Editing a nanobody against a CVNH domain protein

The target, a CVNH domain-containing protein from Rhodobacterales: MFRLSFALLALLSFPALADVWTFNTPSGNIECSVGEGFDGSDIICSIFKRSGPSSVPQMAGCPLNRGIKVEMLHHGYVSMTCLAAGERGYGGQSVAEYGVTGNFSGITCHSSTKGLDCRNQDGHGFFLSRAVQNAW

The starting nanobody, numbered sequentially rather than by an antibody scheme: EVQLQASGGGLVQPGGSLRLSCAASGIISRIFLMSWYRQAPGKQREVVATILSAGITHYQDSVEGRFTISRDMAKNTVYLQMNSLKPEDTAVYFCNARTIGPSPEKYWGQGTQVTVSS

This is the structural model for those sequences.
């Protein structure tokens, strides 16, 4: 089934099909905002409390008492940056319960007691937990 | 609560250059990414270039190497530098902003016409 056939039925133009929403993991330590669009998705996630360092070399200067945010499109590389002091989350209108997998037009996230794992269609992604923050 | 004003379109010969601007106003601190889209007559609107708050950029294959998206944080403005323009680039160009926070949304600017023709 192609997207063209679905687009013909959905007479609403391209902005009306877009969706933006937020979720958090059960502890509230990770908050994410997702944008879904006709051409794929985007995600930004922040982890606020960390007990171990990121394995990403660019994060070597991020102290453990600061959080980390990751940004990713449905394709391409992940960006990981140190949160500024006092930087706020995005809210969490829904909870990604442990064991749940979500798929957002080229981005797939899995929530577990080990952490939050998100991947895009190119095989790039990130894993966030208190102990470990990875991106590939 | 975000308003976008796109400008810089015009008529140019093949091989020429144009620079589009998209000025953002309103509650701009919540903007996470901005994109340029284009729509040619009889075709669906398509994403051309995107820039995220972290500075990551992404381009449609047909424009990569010719177009550059950039931003001026002080002016809250995103640019699309379009070089080596081809007739296939003729379209109405739109900017879009995607916000984050408790009420995230997508906002659209009005289009600006780009025409590439002899």
């Amino acid at each position: 089934m192609f997207r063209l056939s679905f687009a013909l039925l959905a007479l609403l133009s391209f902005p009306a099909l877009a969706d933006v929403w937020t979720f958090n993991t059960p502890s509230g330590n990770i908050e994410c905002s997702v944008g879904e669009g006709f051409d794929g998705s985007d995600i930004i996630c922040s982890i606020f409390k960390r007990s171990g360092p990121s394995s990403v070399p660019q994060m070597a200067g991020c102290p453990l008492n600061r959080g980390i945010k990751v940004e990713m499109l449905h394709h391409g590389y992940v960006s990981m940056t140190c949160l500024a002091a006092g930087e706020r989350g995005y809210g969490g209108q829904s909870v990604a319960e442990y064991g749940v997998t979500g798929n957002f037009s080229g981005i797939t996230c899995h929530s577990s007691t080990k952490g939050l794992d998100c991947r895009n269609q190119d095989g790039h992604g990130f894993f966030l937990s208190r102990a470990v923050q990875n991106a590939w | 609560e975000v308003q976008l004003q796109a400008s810089g379109g015009g008529l140019v010969q093949p091989g020429g250059s144009l620079r589009l601007s998209c000025a953002a106003s309103g509650i701009i601190s919540r903007i996470f990414l901005m994109s340029w889209y284009r729509q040619a007559p009889g075709k669906q609107r398509e994403v051309v270039a995107t820039i995220l708050s972290a500075g990551i950029t992404h381009y449609q294959d047909s424009v990569e190497g010719r177009f550059t998206i950039s931003r001026d944080m002080a002016k809250n403005t995103v640019y699309l530098q379009m070089n080596s323009l081809k007739p296939e680039d003729t379209a109405v160009y739109f900017c879009n902003a995607r916000t984050i926070g408790p009420s995230p949304e997508k906002y659209w600017g009005q289009g600006t016409q780009v025409t590439v023709s002899s």

Every structure and outcome here is a computed prediction, not a laboratory measurement.

1. True or false: Ala54Asn strengthens predicted binding? In the binder's CDR2, Ala54 hydrogen bonds through its backbone to target Glu71. Result: False; predicted binding gets weaker, and the starting design remains the baseline. Asn54 bonds to target Glu71 and Ser79, but its neighbor Ser53 loses its own bond to Glu71. The new bonds may not repay that disturbance.

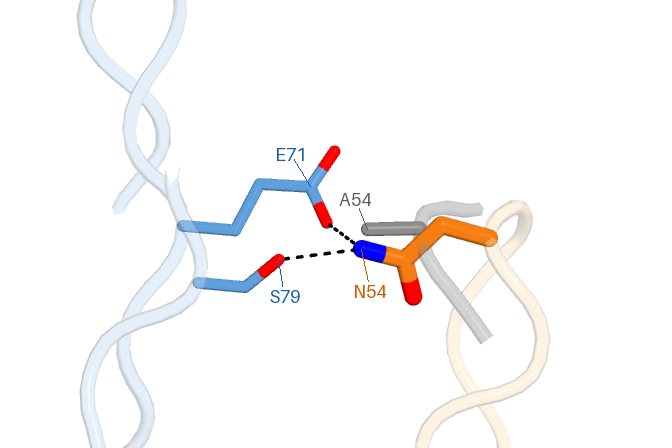
Ala54Asn beside target Glu71 and Ser79, with the old side chain in gray, the new one in orange and target residues in blue. In every panel, a dashed line is a polar contact in that particular model; the discussion ignores those that don't recur across predictions.

2. Where does Arg98Lys land relative to the baseline? Arg98, in the binder's CDR3, touches target Val20, hydrogen bonds to the side chain and backbone of Ser33, and forms a salt bridge with Asp42. Result: Far below it in predicted binding, so Arg98 stays. The variant cannot be placed reliably on the target. Lysine keeps the positive charge, which suggests that the site also needs arginine's reach and its flat spread of hydrogen bond donors.

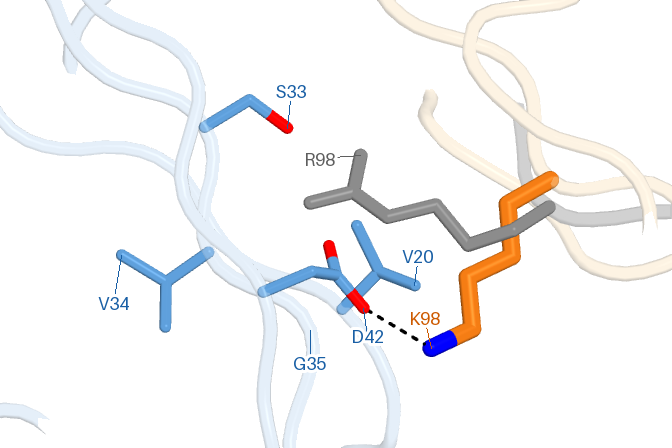
Arg98Lys with target Val20, Ser33, Gly35 and Asp42.

3. Is there reason to worry about Pro102Ser with Lys106Trp? In the binder's CDR3, Pro102 only grazes target Tyr90 and Gln93, while Lys106 lies against Ala18 and Val20 and bonds to the backbone of Glu36. Result: No, the pair is expected to enhance binding, and it becomes the baseline. Trp106 gives up that bond but covers target Ala18, Val20, Gly35 and Glu36, and the binder's framework residues Tyr37 and Arg45 now meet target Phe38. Ser102 stays peripheral, so the broad tryptophan ring is a plausible contributor, though this step cannot separate the edits.

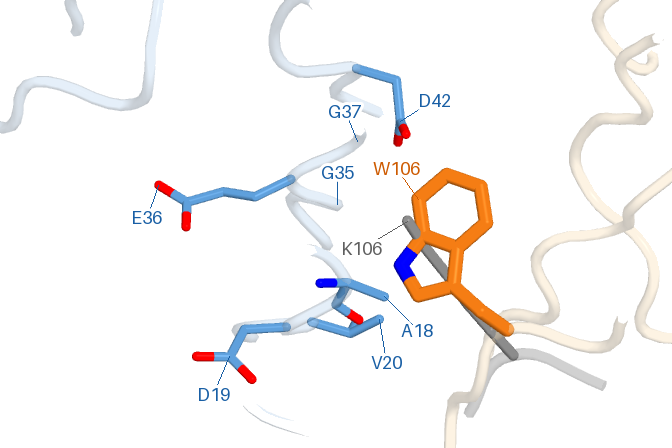
Lys106Trp with target Ala18, Val20, Gly35 and Glu36.

4. Does Phe32Asn help, hurt or make no difference? Phe32, in the binder's CDR1, rests against target Asp42, Ile43, Ile44 and Glu71. Result: It is predicted to be about neutral, and the baseline keeps Phe32. Of those partners, Asn32 retains only Ile44, while binder Trp106 gains a bond to the backbone of target Asp19. The phenyl ring, lying partly against acidic residues, may contribute less than its footprint suggests.

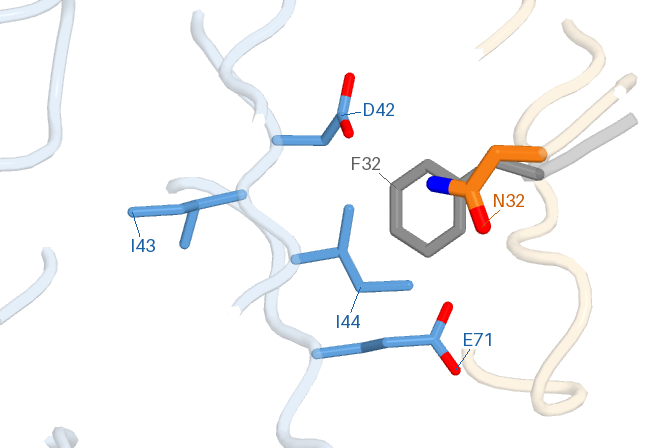
Phe32Asn with target Asp42, Ile43, Ile44 and Glu71.

5. Is Leu52Val an upgrade over the baseline? Leu52, in the binder's CDR2, nestles against target Glu71, Met72 and Leu73. Result: No, it is a predicted downgrade, so Leu52 stays. Val52 no longer reaches Met72, and binder His58 loses touch with target Leu73. Valine is also hydrophobic, but it is probably too short to fill this space.

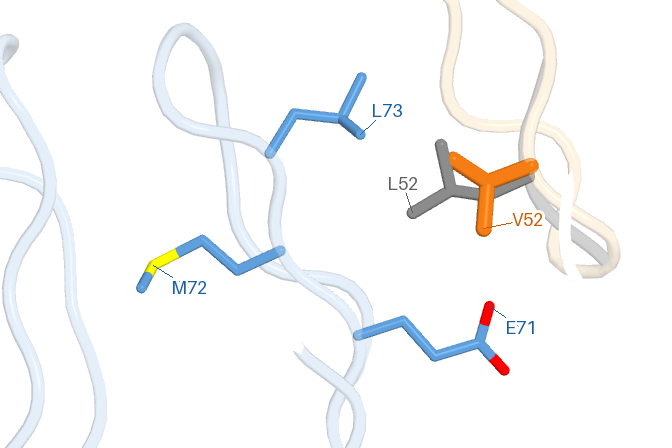
Leu52Val with target Glu71, Met72 and Leu73.

6. Could Ile56Phe give the binder a tighter hold? Ile56, also in CDR2, sits against target Ser79. Result: No, the modelled hold is much looser, and the edit is dropped. Phe56 keeps Ser79 and adds target Tyr77, while binder Trp106 trades target Ala18 for Asp19. These contacts do not explain so large a loss, although a bulky, rigid ring may fit awkwardly here.

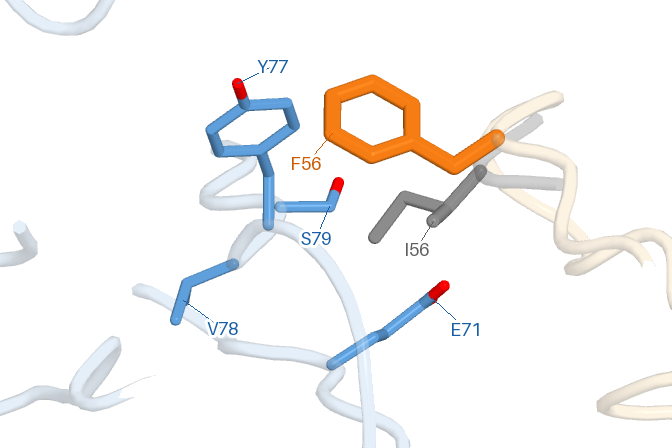
Ile56Phe with target Glu71, Tyr77, Val78 and Ser79.

7. True or false: Ser102Thr with Trp106Met strengthens predicted binding? Binder Ser102 just brushes target Tyr90, whereas Trp106 spans Ala18, Val20, Gly35 and Glu36. Result: False; predicted binding gets much weaker, and neither edit is kept. Thr102 remains at the margin, and Met106 holds on to target Val20 alone. Lost coverage at position 106 is the likelier cause, but the edits come together.

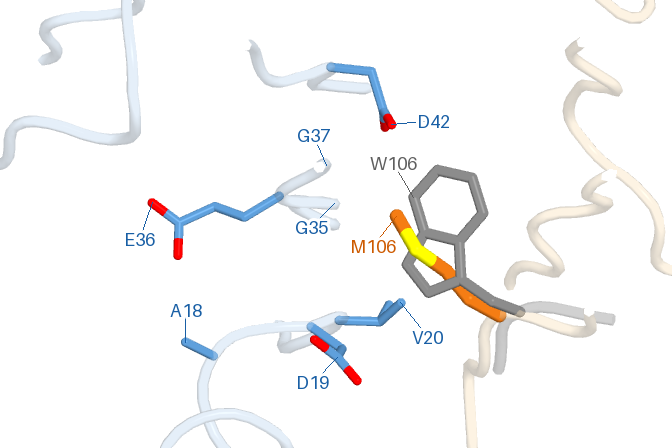
Trp106Met with target Ala18, Val20, Gly35 and Glu36.

8. Where does Trp106Asn land relative to the baseline? This time the binder's tryptophan over target Ala18, Val20, Gly35 and Glu36 is the only residue changed. Result: Far below it in predicted binding, so the baseline stands. No dependable bound arrangement emerges. A short, neutral side chain probably offers neither tryptophan's broad surface nor the reach and charge of the original lysine.

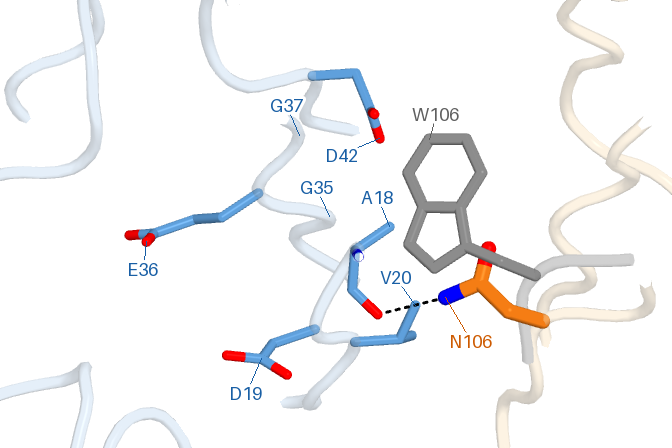
Trp106Asn with target Ala18, Val20, Gly35 and Glu36.

9. Is there reason to worry about combining His58Gln, Ile100Lys and Pro104Phe? Binder His58, in CDR2, touches target Leu73 and His75; in CDR3, Ile100 meets target Tyr90 and Pro104 meets Val20. Result: Yes, binding is predicted to worsen sharply, and all three are discarded. The complex is too uncertain to read contacts from. A new charge at a nonpolar contact, or the loss of proline's restraint on the loop, could be responsible, but no single edit can be blamed.

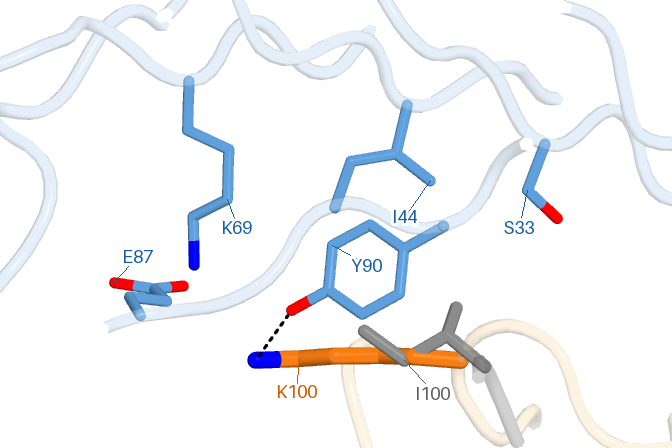
Ile100Lys with target Ser33, Ile44, Lys69, Glu87 and Tyr90.

10. How does Leu33Trp with Thr50Ala rate: helpful, harmful or neutral? Binder Leu33, in CDR1, lies against target Asp42, and Thr50, in CDR2, against target Leu73. Result: Very harmful to predicted binding, so both old residues stay. The binder finds no convincing position on the target. Tryptophan might crowd the area where binder Arg98 pairs with Asp42, and alanine might leave a gap beside Leu73, but their effects are not separated.

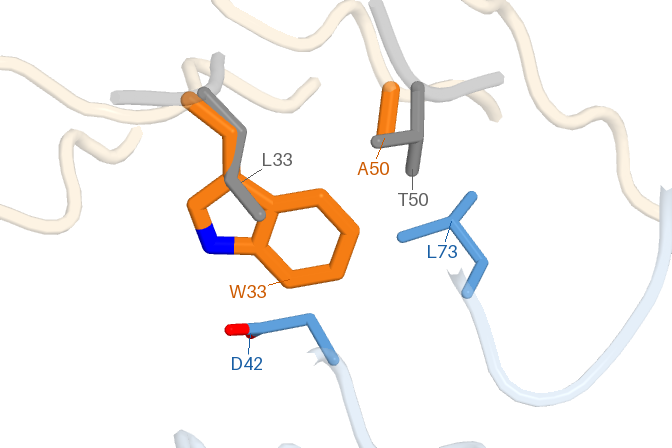
Leu33Trp and Thr50Ala with target Asp42 and Leu73.

11. Is the trio His58Phe, Arg98Leu and Pro104Arg an upgrade? Binder His58 touches target Leu73 and His75, and Pro104 touches Val20. Binder Arg98 lies along target Val20 and Gly35 while bonding to Ser33 and Asp42. Result: No, it is a steep predicted downgrade and is set aside. The prediction yields no trustworthy complex. Leucine cannot make arginine's salt bridge or side-chain hydrogen bonds, which may be enough to explain the loss, though the other edits could add to it.

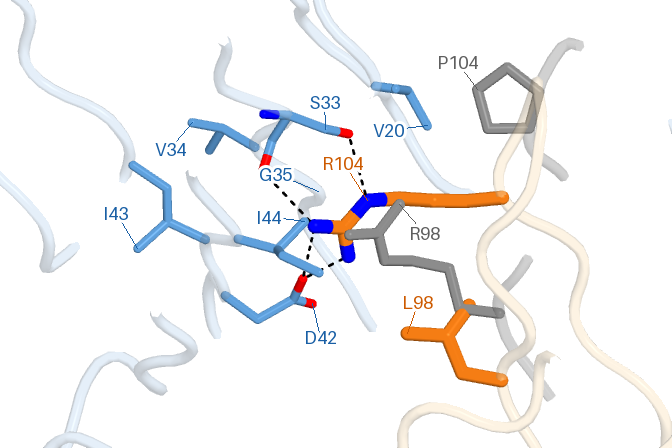
Pro104Arg and Arg98Leu with target Val20, Ser33, Gly35 and Asp42.

12. Could Gly101Thr with Glu105Gly tighten the hold? Both sit in the binder's CDR3, where Gly101 skims target Thr22 and Tyr90, and Glu105 skims Val20. Result: No, the modelled hold stays similar, and the baseline is unchanged. Both new residues remain on the fringe. Binder Ile100 gains a backbone bond to target Ser33, while binder Arg98 and Pro104 lose some packing, so the changes may roughly cancel.

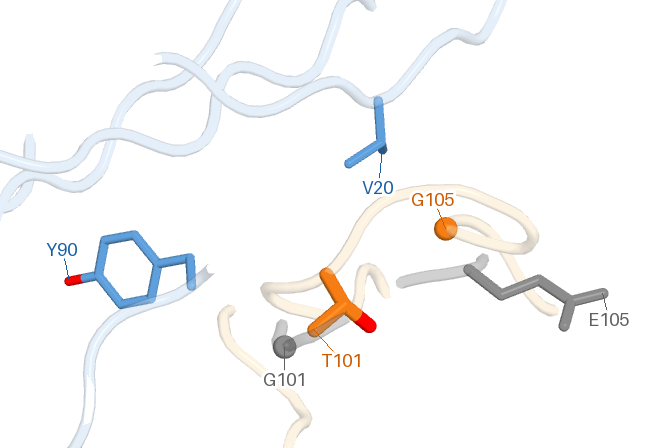
Gly101Thr and Glu105Gly with target Val20 and Tyr90.

13. True or false: Arg98Phe strengthens predicted binding? Binder Arg98 still contacts target Val20 and Gly35, bonds to Ser33 and pairs with Asp42. Result: False; predicted binding gets far weaker, and arginine is retained. How the variant would sit is unresolved. Phenylalanine is large and flat but has no charge or side-chain donors, so it presumably leaves Ser33 and Asp42 without their partner.

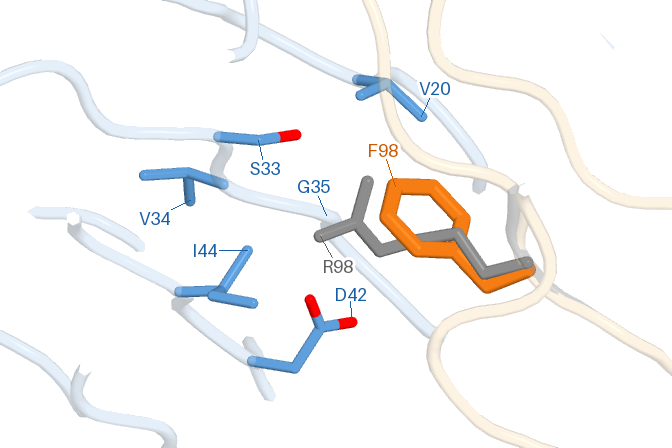
Arg98Phe, laid onto the earlier design's pose, with target Val20, Ser33, Gly35 and Asp42.

14. Where does a variant with Ile56Glu, Ile100Thr and Trp106Val land? Binder Ile56 touches target Ser79, Ile100 touches Tyr90, and Trp106 covers Ala18, Val20, Gly35 and Glu36. Result: Far below the baseline in predicted binding, so none is carried forward. Glu56 bonds to the backbone of target Tyr77 and Thr100 meets target Ile44 and Tyr90, but Val106 scarcely reaches Val20. The binder shifts, and its Tyr37 and Arg45 leave target Phe38. A short residue at 106 is a reasonable suspect given step 8, though it is not isolated here.

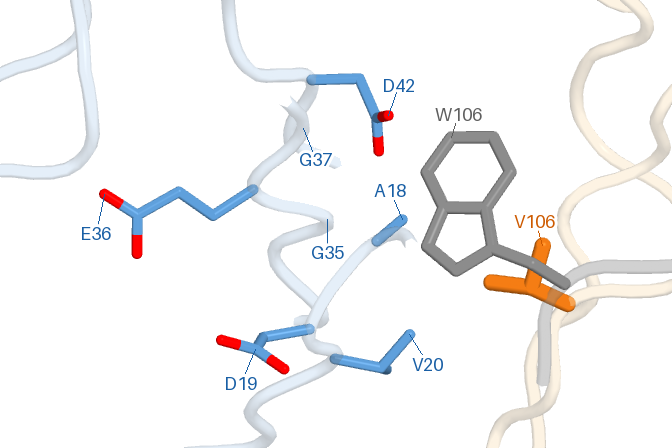
Trp106Val with target Ala18, Val20, Gly35 and Glu36.

15. Is there reason to worry about Glu105Arg? Binder Glu105 makes only glancing contact with target Val20. Result: No, it is predicted to enhance binding, and it joins the baseline. Arg105 is just as peripheral, but binder Ile100 now touches target Ile44, and Trp106 bonds to the backbone of target Glu36. With acidic target residues such as Asp19 nearby, longer-range attraction is a plausible reason. Removing the negative charge in step 12, alongside another edit, changes little, so adding a positive one may be what matters.

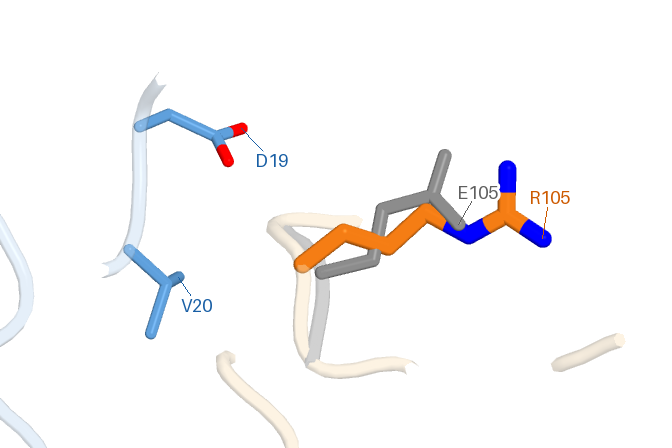
Glu105Arg with target Asp19 and Val20.

16. Do Phe32Asn, Ile56Leu and Trp106Lys together help, hurt or make no difference? Binder Phe32 rests on target Asp42, Ile43, Ile44 and Glu71, and Ile56 on Ser79. Binder Trp106 now lies over target Asp19, Gly35, Glu36 and Gly37, bonding to the Glu36 backbone. Result: They help predicted binding, and all three are kept. Asn32 touches target Ile44 and bonds to Lys69 and Glu71, while Leu56 reaches Tyr77 as well as Ser79. Lys106 keeps the Glu36 bond, bonds through its backbone to target Asp19 and forms a salt bridge with Asp42. Better polar pairing may explain the gain, but no edit earns sole credit, and Phe32Asn alone is about neutral in step 4.

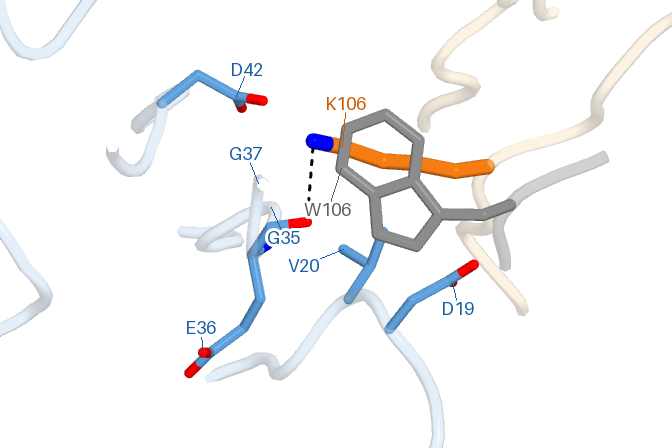
Trp106Lys with target Asp19, Gly35, Glu36 and Asp42.

The best design overall comes from step 16 and is predicted to bind far better than the start, with a confidently modelled interface. It carries Phe32Asn, Ile56Leu, Pro102Ser and Glu105Arg, and position 106 is back to its original lysine.

Its sequence: EVQLQASGGGLVQPGGSLRLSCAASGIISRINLMSWYRQAPGKQREVVATILSAGLTHYQDSVEGRFTISRDMAKNTVYLQMNSLKPEDTAVYFCNARTIGSSPRKYWGQGTQVTVSS

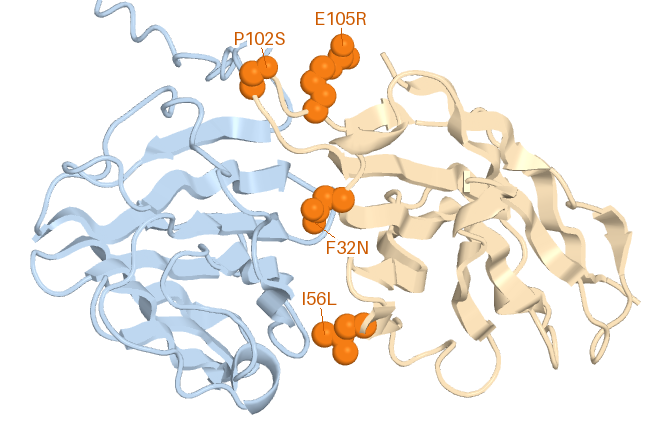
The whole final complex, with the target in pale blue, the binder in pale orange and the side chains that differ from the start as orange spheres.

What does this target want from a binder? The predictions most clearly favor arginine at binder position 98, bridging target Ser33 and Asp42; even lysine is no substitute. At binder position 106, they favor either a broad tryptophan or a long, positive lysine reaching toward target Glu36 and Asp42, with the choice apparently depending on the surrounding edits. Arginine is also favored at neighboring position 105, despite making little direct contact.

In CDR2, the predictions favor medium-sized aliphatic side chains: leucine at 52 against target Glu71 and Leu73, and leucine or isoleucine at 56 beside target Ser79. Binder position 32 accepts phenylalanine or asparagine, and in the final model Asn32 joins Ser53 in bonding to target Glu71. The framework takes part too, with binder Tyr37, Arg45 and Trp108 gathered on target Phe38.

The predictions argue against replacing binder Arg98, putting a short side chain at 106, shrinking 52 to valine, or introducing asparagine at 54 or phenylalanine at 56. Binder Leu33, Thr50, His58, Ile100 and Pro104 change only within combinations that fare badly, so keeping them is the cautious choice, though their individual importance is unknown.